The target is a bacterial G domain-containing protein. Its binding site lies mainly along two helices, with a strand and nearby loops at the edges, and the starting design is a helical minibinder of 63 residues.

Target sequence: MNKTIIGLKGTANVGKSMTLSRLGRQLRNAGGVTQDDIDRNEYWAVFDYQGIKVGIQTYGDHVNDVSAGIAGFLDRQCEIIVTASKTTGDTVDHLNQVAQTNEYRMIWARPYEVRDNSIPLETIKDYGASHLLLMINDIISGTL

Starting binder sequence: MSDERKQKAAALMKALIRKLGEQAKKTGSTEELKRMARIVRNSPFSAEFQKFILKFIEEQLNQ

The two are predicted to dock like this:
């Protein structure tokens, strides 16, 4: 498999944290094991999943937080890192630079959005989380 | 041989903490260094790495 950083980019309050929080729960339900507390609204966590380490970080609005999280995922030997980020600016620049420097492939994604009040927000964020989990599985298998 | 990713993690955090220390001298405020210490205590770092980084943050706070 190729080491990969997946950046979930968006503005504050767009649901990046909800998407990634739901990804953590889906990963646990799919057999990912973590000693980190993922039952919080905001977290950093490392999962053992299918013999590799996957890092998930919901913090993405401050480059210093993003940088500290990446350092933690490097320390914990993560081969797949999923992190929130701003749409443009210093967090994007930092993630691209760290990916290049540490030989990670960089994939950029965006949260799914809905403007129809009849559709539960959680349902849409679960679709986003499920798509990210599919990407993680395909990265591990070598399909992606 | 030593783990290259752990060495890169340490280099990344040292650079970040030095930057925050320089900003603290320039602005007269250590609030970002203190905030970073709280982040490190509550983060998924290994215990050994966490101890190392917190010691470095304390050195920056005490200069």
């Amino acid at each position: 498999m190729n080491k990969t950083i997946i950046g979930l980019k968006g503005t504050a309050n767009v649901g990046k944290s909800m998407t990634l929080s739901r990804l953590g729960r889906q990963l646990r339900n799919a057999g990912g094991v973590t000693q980190d507390d993922i039952d919080r609204n905001e977290y950093w966590a490392v999962f053992d999943y299918q013999g590799i380490k996957v890092g998930i970080q919901t913090y993405g609005d401050h480059v210093n937080d993003v940088s500290a999280g990446i350092a933690g995922f490097l320390d914990r030997q993560c081969e797949i890192i999923v992190t929130a980020s701003k749409t443009t600016g210093d967090t994007v620049d930092h993630l691209n630079q760290v990916a290049q420097t540490n030989e990670y492939r960089m994939i950029w994604a965006r949260p799914y959005e809905v403007r129809d009040n009849s559709i539960p927000l959680e349902t849409i964020k679960d679709y986003g989380a499920s798509h990210l989990l599919l990407m993680i599985n395909d990265i591990i298998s070598g399909t992606l | 041989m030593s783990d290259e990713r752990k060495q890169k993690a340490a280099a990344l955090m040292k650079a970040l903490i030095r930057k925050l220390g320089e900003q603290a001298k320039k602005t007269g405020s250590t609030e970002e260094l203190k905030r970073m210490a709280r982040i490190v205590r509550n983060s998924p770092f290994s215990a050994e790495f966490q101890k190392f980084i917190l010691k470095f943050i304390e050195e920056q706070l005490n200069q």

One target helix runs through Asn64, Ala68, Ala71, Gly72, Leu74 and Asp75, and the other through Gln97, Thr101 and Asn102. The strand contributes Trp44. All structures here are computed models, and the binding outcomes are predicted from them, not measured. Each step mutates the baseline, meaning the best binder so far.

## Step 1: position 49

How does the Phe49Tyr variant bind compared with the baseline?

Result: It is predicted to bind far more weakly. Phe49, on the binder's third helix, rests against target Asp75, whereas the variant cannot be placed reliably on the target. The added hydroxyl may be hard to accommodate there. Phe49 stays.

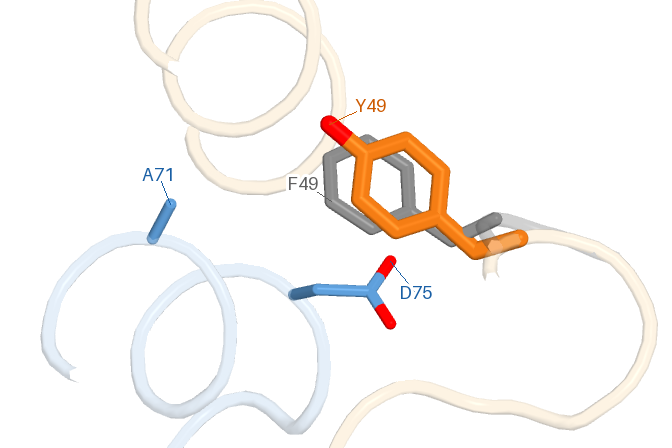
Phe49Tyr near target Ala71 and Asp75, with the old side chain gray, the new one orange and target residues blue. These views use one predicted model apiece and draw its polar contacts as dashes; the description keeps to bonds found in a majority of the models.

## Step 2: positions 5 and 12

Can Arg5Glu/Leu12Phe be regarded as beneficial for engaging the target?

Result: No, it is predicted to be highly detrimental. On the binder's first helix, Arg5 hydrogen-bonds to the backbone of target Gln77 and Cys78, while Leu12 meets target Ile70 and Ala71. No dependable complex emerges for the variant. Charge reversal, added bulk or both could be responsible, and neither mutation is kept.

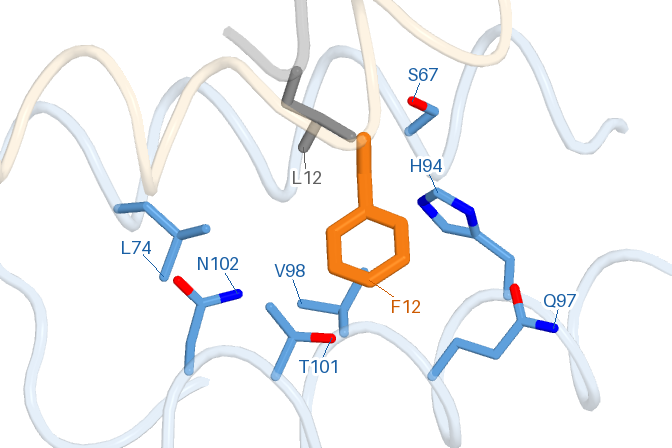
Leu12Phe among target residues including Ser67, Leu74 and Val98.

## Step 3: position 12

Does Leu12Ile make this a better binder?

Result: Yes, it is predicted to. Isoleucine keeps the contact with target Ala71 and trades Ile70 for Ser67. Binder Arg5 and Lys8 gain contacts with target Tyr104 and Asn102 respectively, while binder Phe45 leaves target Trp44. Since size and hydrophobicity hardly change, shape probably explains the gain. Ile12 joins the baseline.

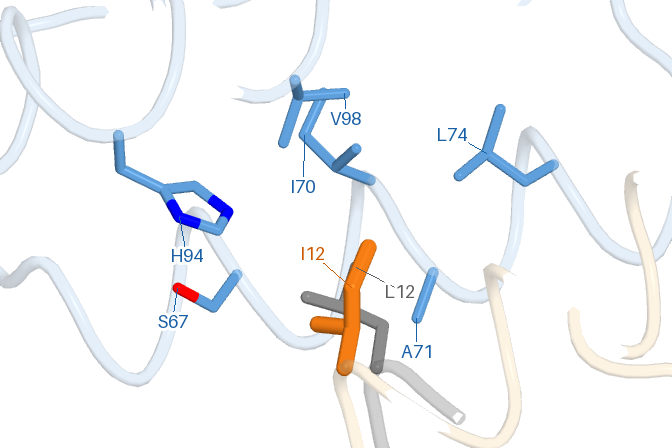
Leu12Ile beside target Ser67, Ile70 and Ala71.

## Step 4: position 45

How does Phe45Asp compare with the baseline in binding?

Result: Its computed binding is much weaker. Phe45, in a binder loop, covers target Ala71 and Gly72, and the variant has no trustworthy placement. A short, charged side chain probably suits this nonpolar patch poorly, especially near target Asp75. Phe45 remains.

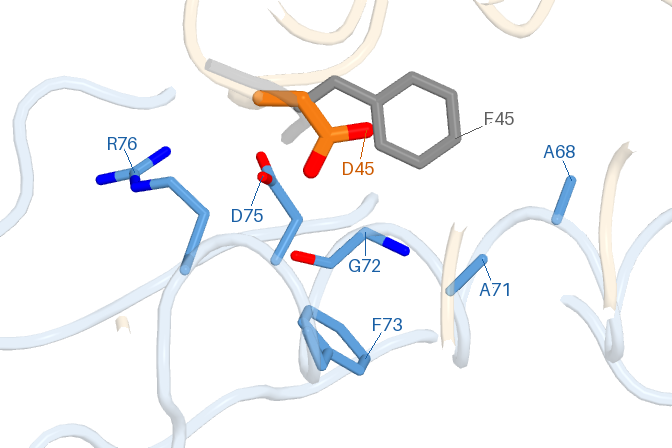
Phe45Asp laid onto the earlier design's pose, near target Ala71, Gly72 and Asp75.

## Step 5: positions 43 and 50

Is Ser43Met/Gln50Leu beneficial for engaging the target?

Result: Yes, the predicted benefit is large. In the binder loop, Ser43 only grazes target Trp44, but Met43 lies against both Trp44 and Ala68. Binder Asn42 also reaches that tryptophan, although binder Pro44 loses its backbone hydrogen bond to target Arg76. Position 50, on the third helix, has no persistent target contact before or after.

Methionine filling a hydrophobic gap is a plausible explanation, but this step cannot separate the mutations. Both are carried forward.

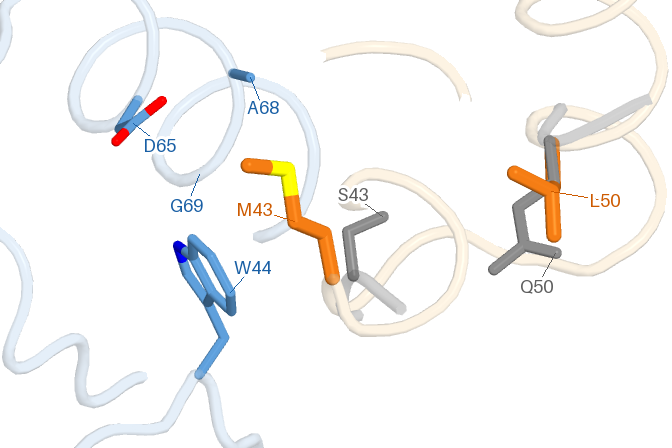
Ser43Met/Gln50Leu with target Trp44, Asp65, Ala68 and Gly69.

## Step 6: position 5

Does Arg5Ser make this a better binder?

Result: No, it is predicted to be about the same. Arg5 touches target Leu74, Gln77 and Tyr104 and bonds to the target backbone, but it also sits near the positive target Lys3. Serine merely brushes Leu74, and binder Pro44 regains its bond to target Arg76. Relief of repulsion may offset the lost contacts. The baseline keeps Arg5.

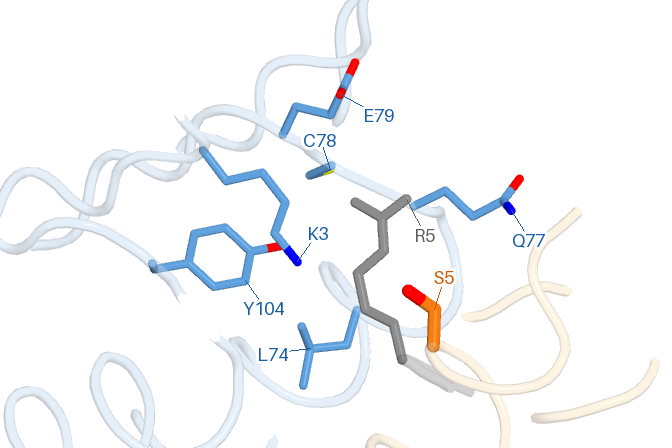
Arg5Ser near target Lys3, Leu74, Gln77 and Tyr104.

## Step 7: positions 36 and 43

How does Met36Gln/Met43Tyr bind relative to the baseline?

Result: It is expected to bind far more weakly. Met36, on the binder's second helix, meets target Asn64 and Ala68, and Met43 meets target Trp44 and Ala68. The variant yields no reliable complex. More polar replacements may fit poorly around Ala68, though neither can be singled out. Both methionines stay.

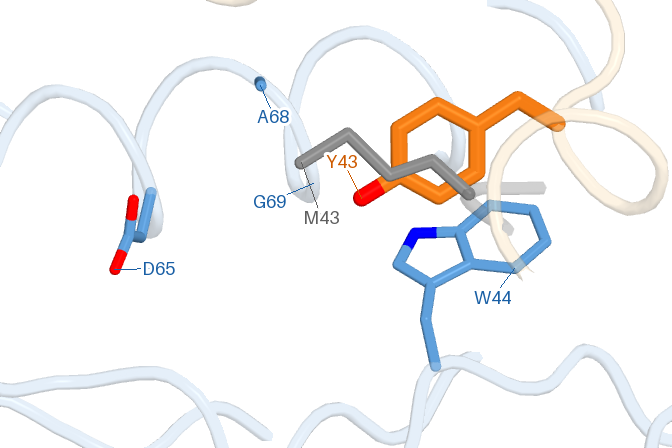
Met43Tyr beside target Trp44, Asp65, Ala68 and Gly69.

## Step 8: position 47

Can Ala47Ser be regarded as beneficial?

Result: No, it is predicted to be inconsequential. Neither residue makes lasting contact with the target from this loop position, so the new hydroxyl apparently has no partner there. The baseline is unchanged.

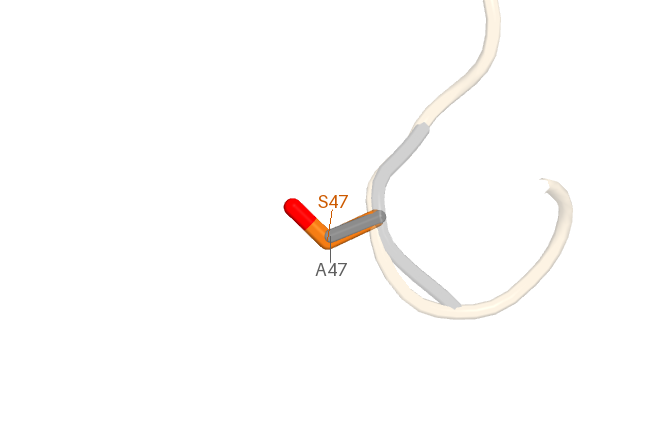
Ala47Ser, with no target residue close enough to draw.

## Step 9: positions 3, 8 and 44

Does Asp3Glu/Lys8Thr/Pro44Leu make a better binder?

Result: No, a far worse one, by prediction. Glu3 lacks the aspartate's hydrogen bond to target Gln77, although Thr8 adds one to target Asn102. Binder Pro44 nestles against target Trp44, Val46, Gly72 and Phe73, whereas leucine contacts target Asp36 and Arg76. Binder Lys6 also loses its salt bridge to target Asp75. The losses seem to outweigh the gains, and the set is dropped.

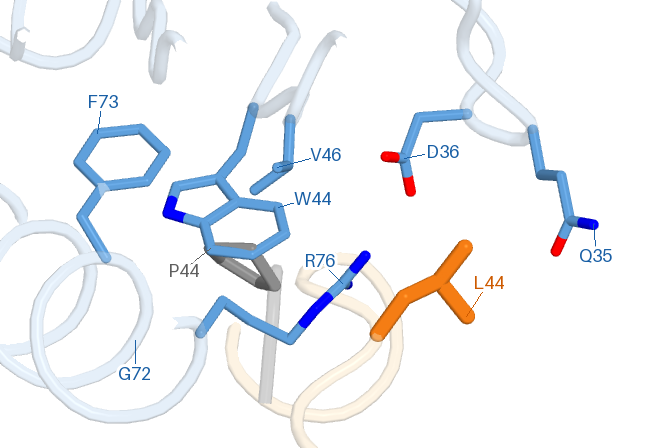
Binder Pro44Leu among target residues including Asp36, Trp44, Phe73 and Arg76.

## Step 10: positions 3, 5 and 43

How does Asp3Arg/Arg5Ala/Met43Ser bind compared with the baseline?

Result: Its modelled binding is far weaker. Binder positions 3 and 5 both let go of target Gln77, and Ser43 touches target Trp44 without reaching Ala68. Because shortening Arg5 is tolerated in step 6, suspicion leans toward the other mutations or their combination. None is kept.

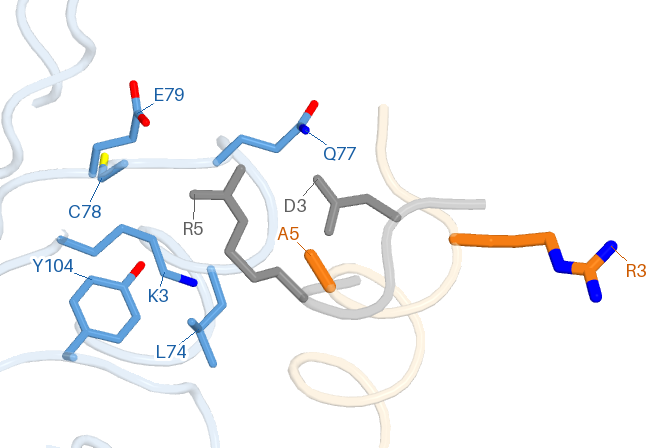
Asp3Arg/Arg5Ala near target Lys3, Leu74 and Gln77.

## Step 11: positions 5, 6 and 43

Is Arg5Phe/Lys6Ser/Met43Ser beneficial for engaging the target?

Result: No, it is computed to be strongly detrimental. Phe5 and Ser6 only skim the target, giving up the arginine's hydrogen bonds and the lysine's salt bridge to target Asp75. Ser43 again falls short of target Ala68. Any of these losses could contribute, and the baseline stands.

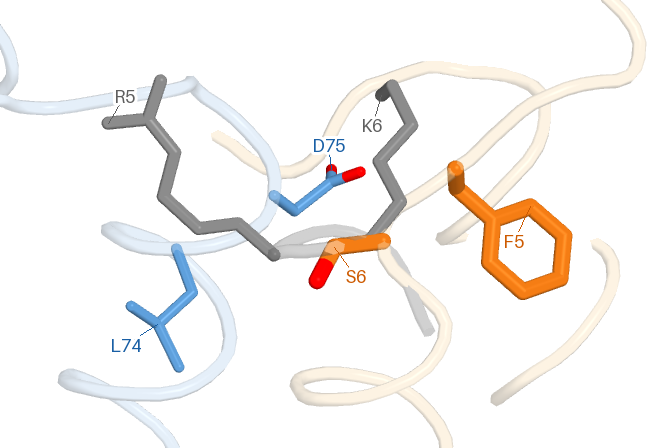
Arg5Phe/Lys6Ser near target Leu74 and Asp75, with the old binder laid onto the new pose.

## Step 12: position 9

Does Ala9Asp make this a better binder?

Result: No, it is predicted to make a much worse one. Ala9, on the first helix, fits against target Ala71, Leu74 and Asp75, and the variant finds no convincing position. Aspartate probably crowds this spot and repels Asp75. Ala9 stays.

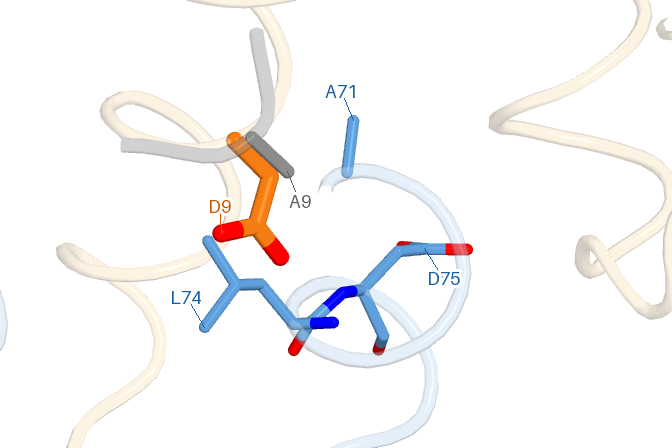
Ala9Asp laid onto the earlier design's pose, beside target Ala71, Leu74 and Asp75.

## Step 13: positions 5, 46 and 47

How does Arg5Glu/Ser46Lys/Ala47Ser bind relative to the baseline?

Result: It is predicted to bind more tightly. The binder shifts, and Glu5 forms a salt bridge with target Lys3, though it also approaches the negative target Glu103. Lys46 gives up the serine's hydrogen bonds to target Asp75, and Ser47 takes them over. Binder Lys6 loses its bridge to Asp75, while binder Met1, Lys8 and Ile12 gain contacts with target Leu74, Thr101 and Gln97 respectively.

Ala47Ser alone is neutral in step 8, and Arg5Glu belongs to a losing pair in step 2, so the benefit may depend on context. All three mutations enter the baseline.

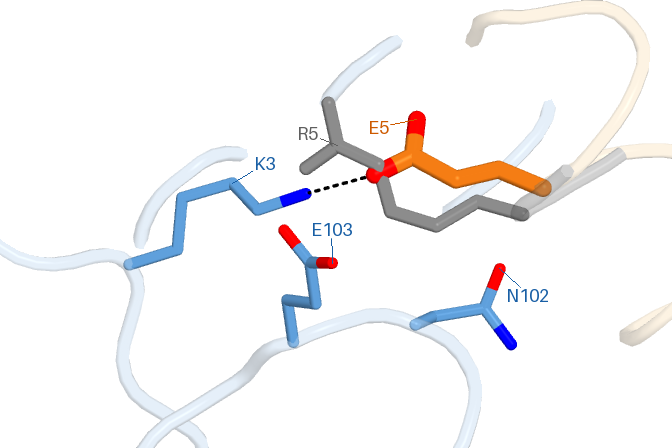
Arg5Glu near target Lys3, Asn102 and Glu103, with the old binder laid onto the new pose.

## Step 14: position 50

Can Leu50Lys be regarded as beneficial?

Result: No, the predicted harm is large. In the shifted baseline, Leu50 lies on target Ala71, Gly72 and Asp75. Lysine makes no stable contact, the binder moves again, and its Glu5 parts from target Lys3. The largely nonpolar patch probably disfavors a charge. Leu50 is retained.

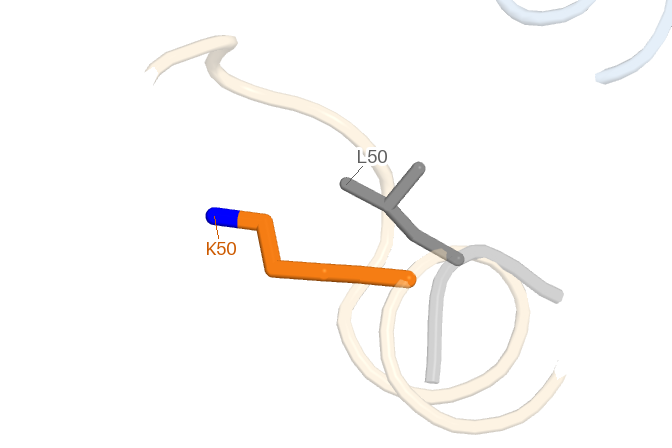
Leu50Lys with the old binder laid onto the new pose and no target residue near enough to draw.

## Step 15: position 43

Does Met43Val make a better binder?

Result: No, a far worse one is predicted. Met43 now spans target Trp44, Gly69 and Gly72, and the valine variant cannot be docked with confidence. A short, branched side chain probably lacks the necessary reach and flexibility. Met43 stays.

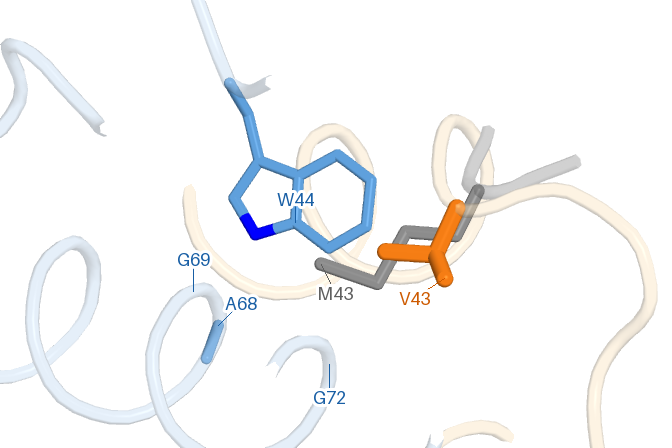
Met43Val beside target Trp44, Ala68, Gly69 and Gly72.

## Step 16: positions 8, 13 and 40

How does Lys8Asn/Met13Val/Val40Leu compare with the baseline?

Result: It is expected to bind much more weakly. Lys8 leans on target Thr101 and Met13 on target Ile70 and Ala71, but their shorter replacements scarcely reach the surface. On the second helix, Leu40 preserves the contact with target Ala68. Looser packing along the first helix is a plausible cause, though no mutation is isolated. The set is discarded.

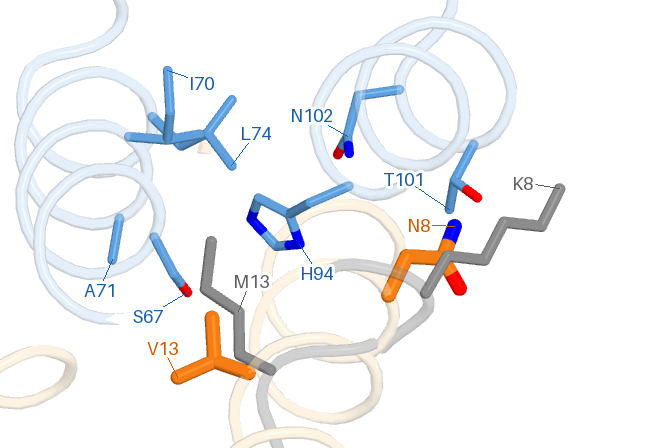
Lys8Asn/Met13Val near target Ile70, Ala71, Thr101 and Asn102.

## Step 17: positions 43, 47 and 49

Is Met43Phe/Ser47Arg/Phe49His beneficial for engaging the target?

Result: No, it is predicted to be very detrimental. Phe43 still meets target Trp44 and Gly69, and His49 adds a hydrogen bond to target Asp75, but Arg47 loses the serine's bonds to that aspartate. The binder shifts, and its Met1 and Lys8 leave target Leu74 and Thr101. The contacts do not reveal which mutation costs most, and none is adopted.

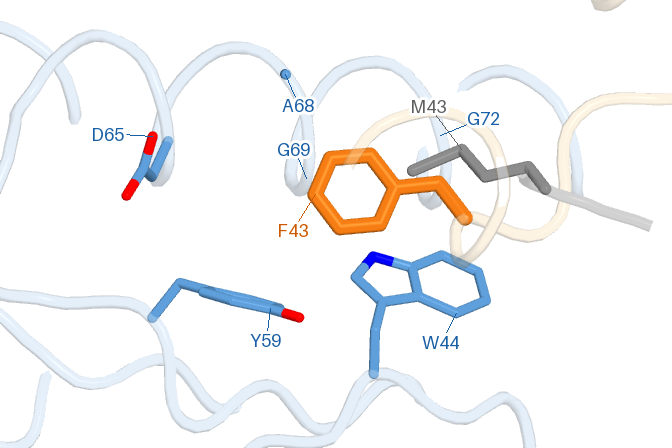
Met43Phe among target residues including Trp44, Ala68 and Gly69.

## The best design

The best design is the step 13 baseline, which carries Arg5Glu/Leu12Ile/Ser43Met/Ser46Lys/Ala47Ser/Gln50Leu. It is predicted to bind far better than the starting design, and its interface is modelled with confidence.

Final binder sequence: MSDEEKQKAAAIMKALIRKLGEQAKKTGSTEELKRMARIVRNMPFKSEFLKFILKFIEEQLNQ

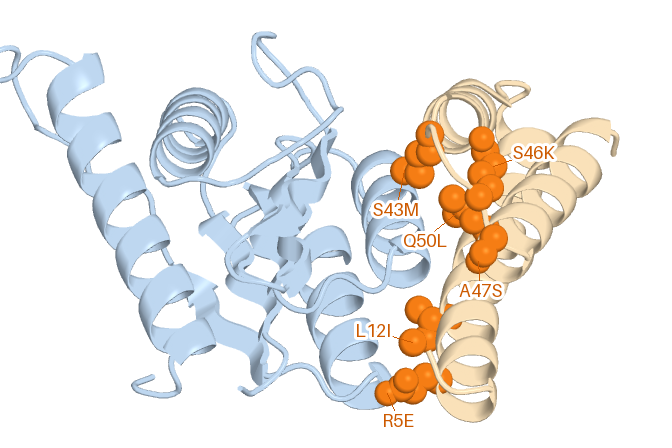
The whole final complex, with the target pale blue, the binder pale orange and side chains that differ from the start as orange spheres.

## What does this target want from a binder?

The predictions favor hydrophobic cover over target Ala68, Ala71 and Gly72, whose small size allows a close approach. Binder Met13, Met36, Ile39, Val40, Phe49 and Leu50 supply it. They also favor isoleucine at binder position 12, which ends up against the target's other helix, and a long, flexible methionine at 43, reaching target Trp44.

Around this core, the favored design pairs binder Glu5 with target Lys3 and binder Arg35 with target Asp65, although neither pairing is tested alone. Every baseline offers target Asp75 hydrogen bonds from a loop serine, at binder position 46 or 47.

The predictions disfavor aspartate at binder positions 9 and 45, lysine at 50, valine at 43 and tyrosine at 49. These preferences can depend on the pose, since positions 47 and 50 join the interface only once the binder shifts.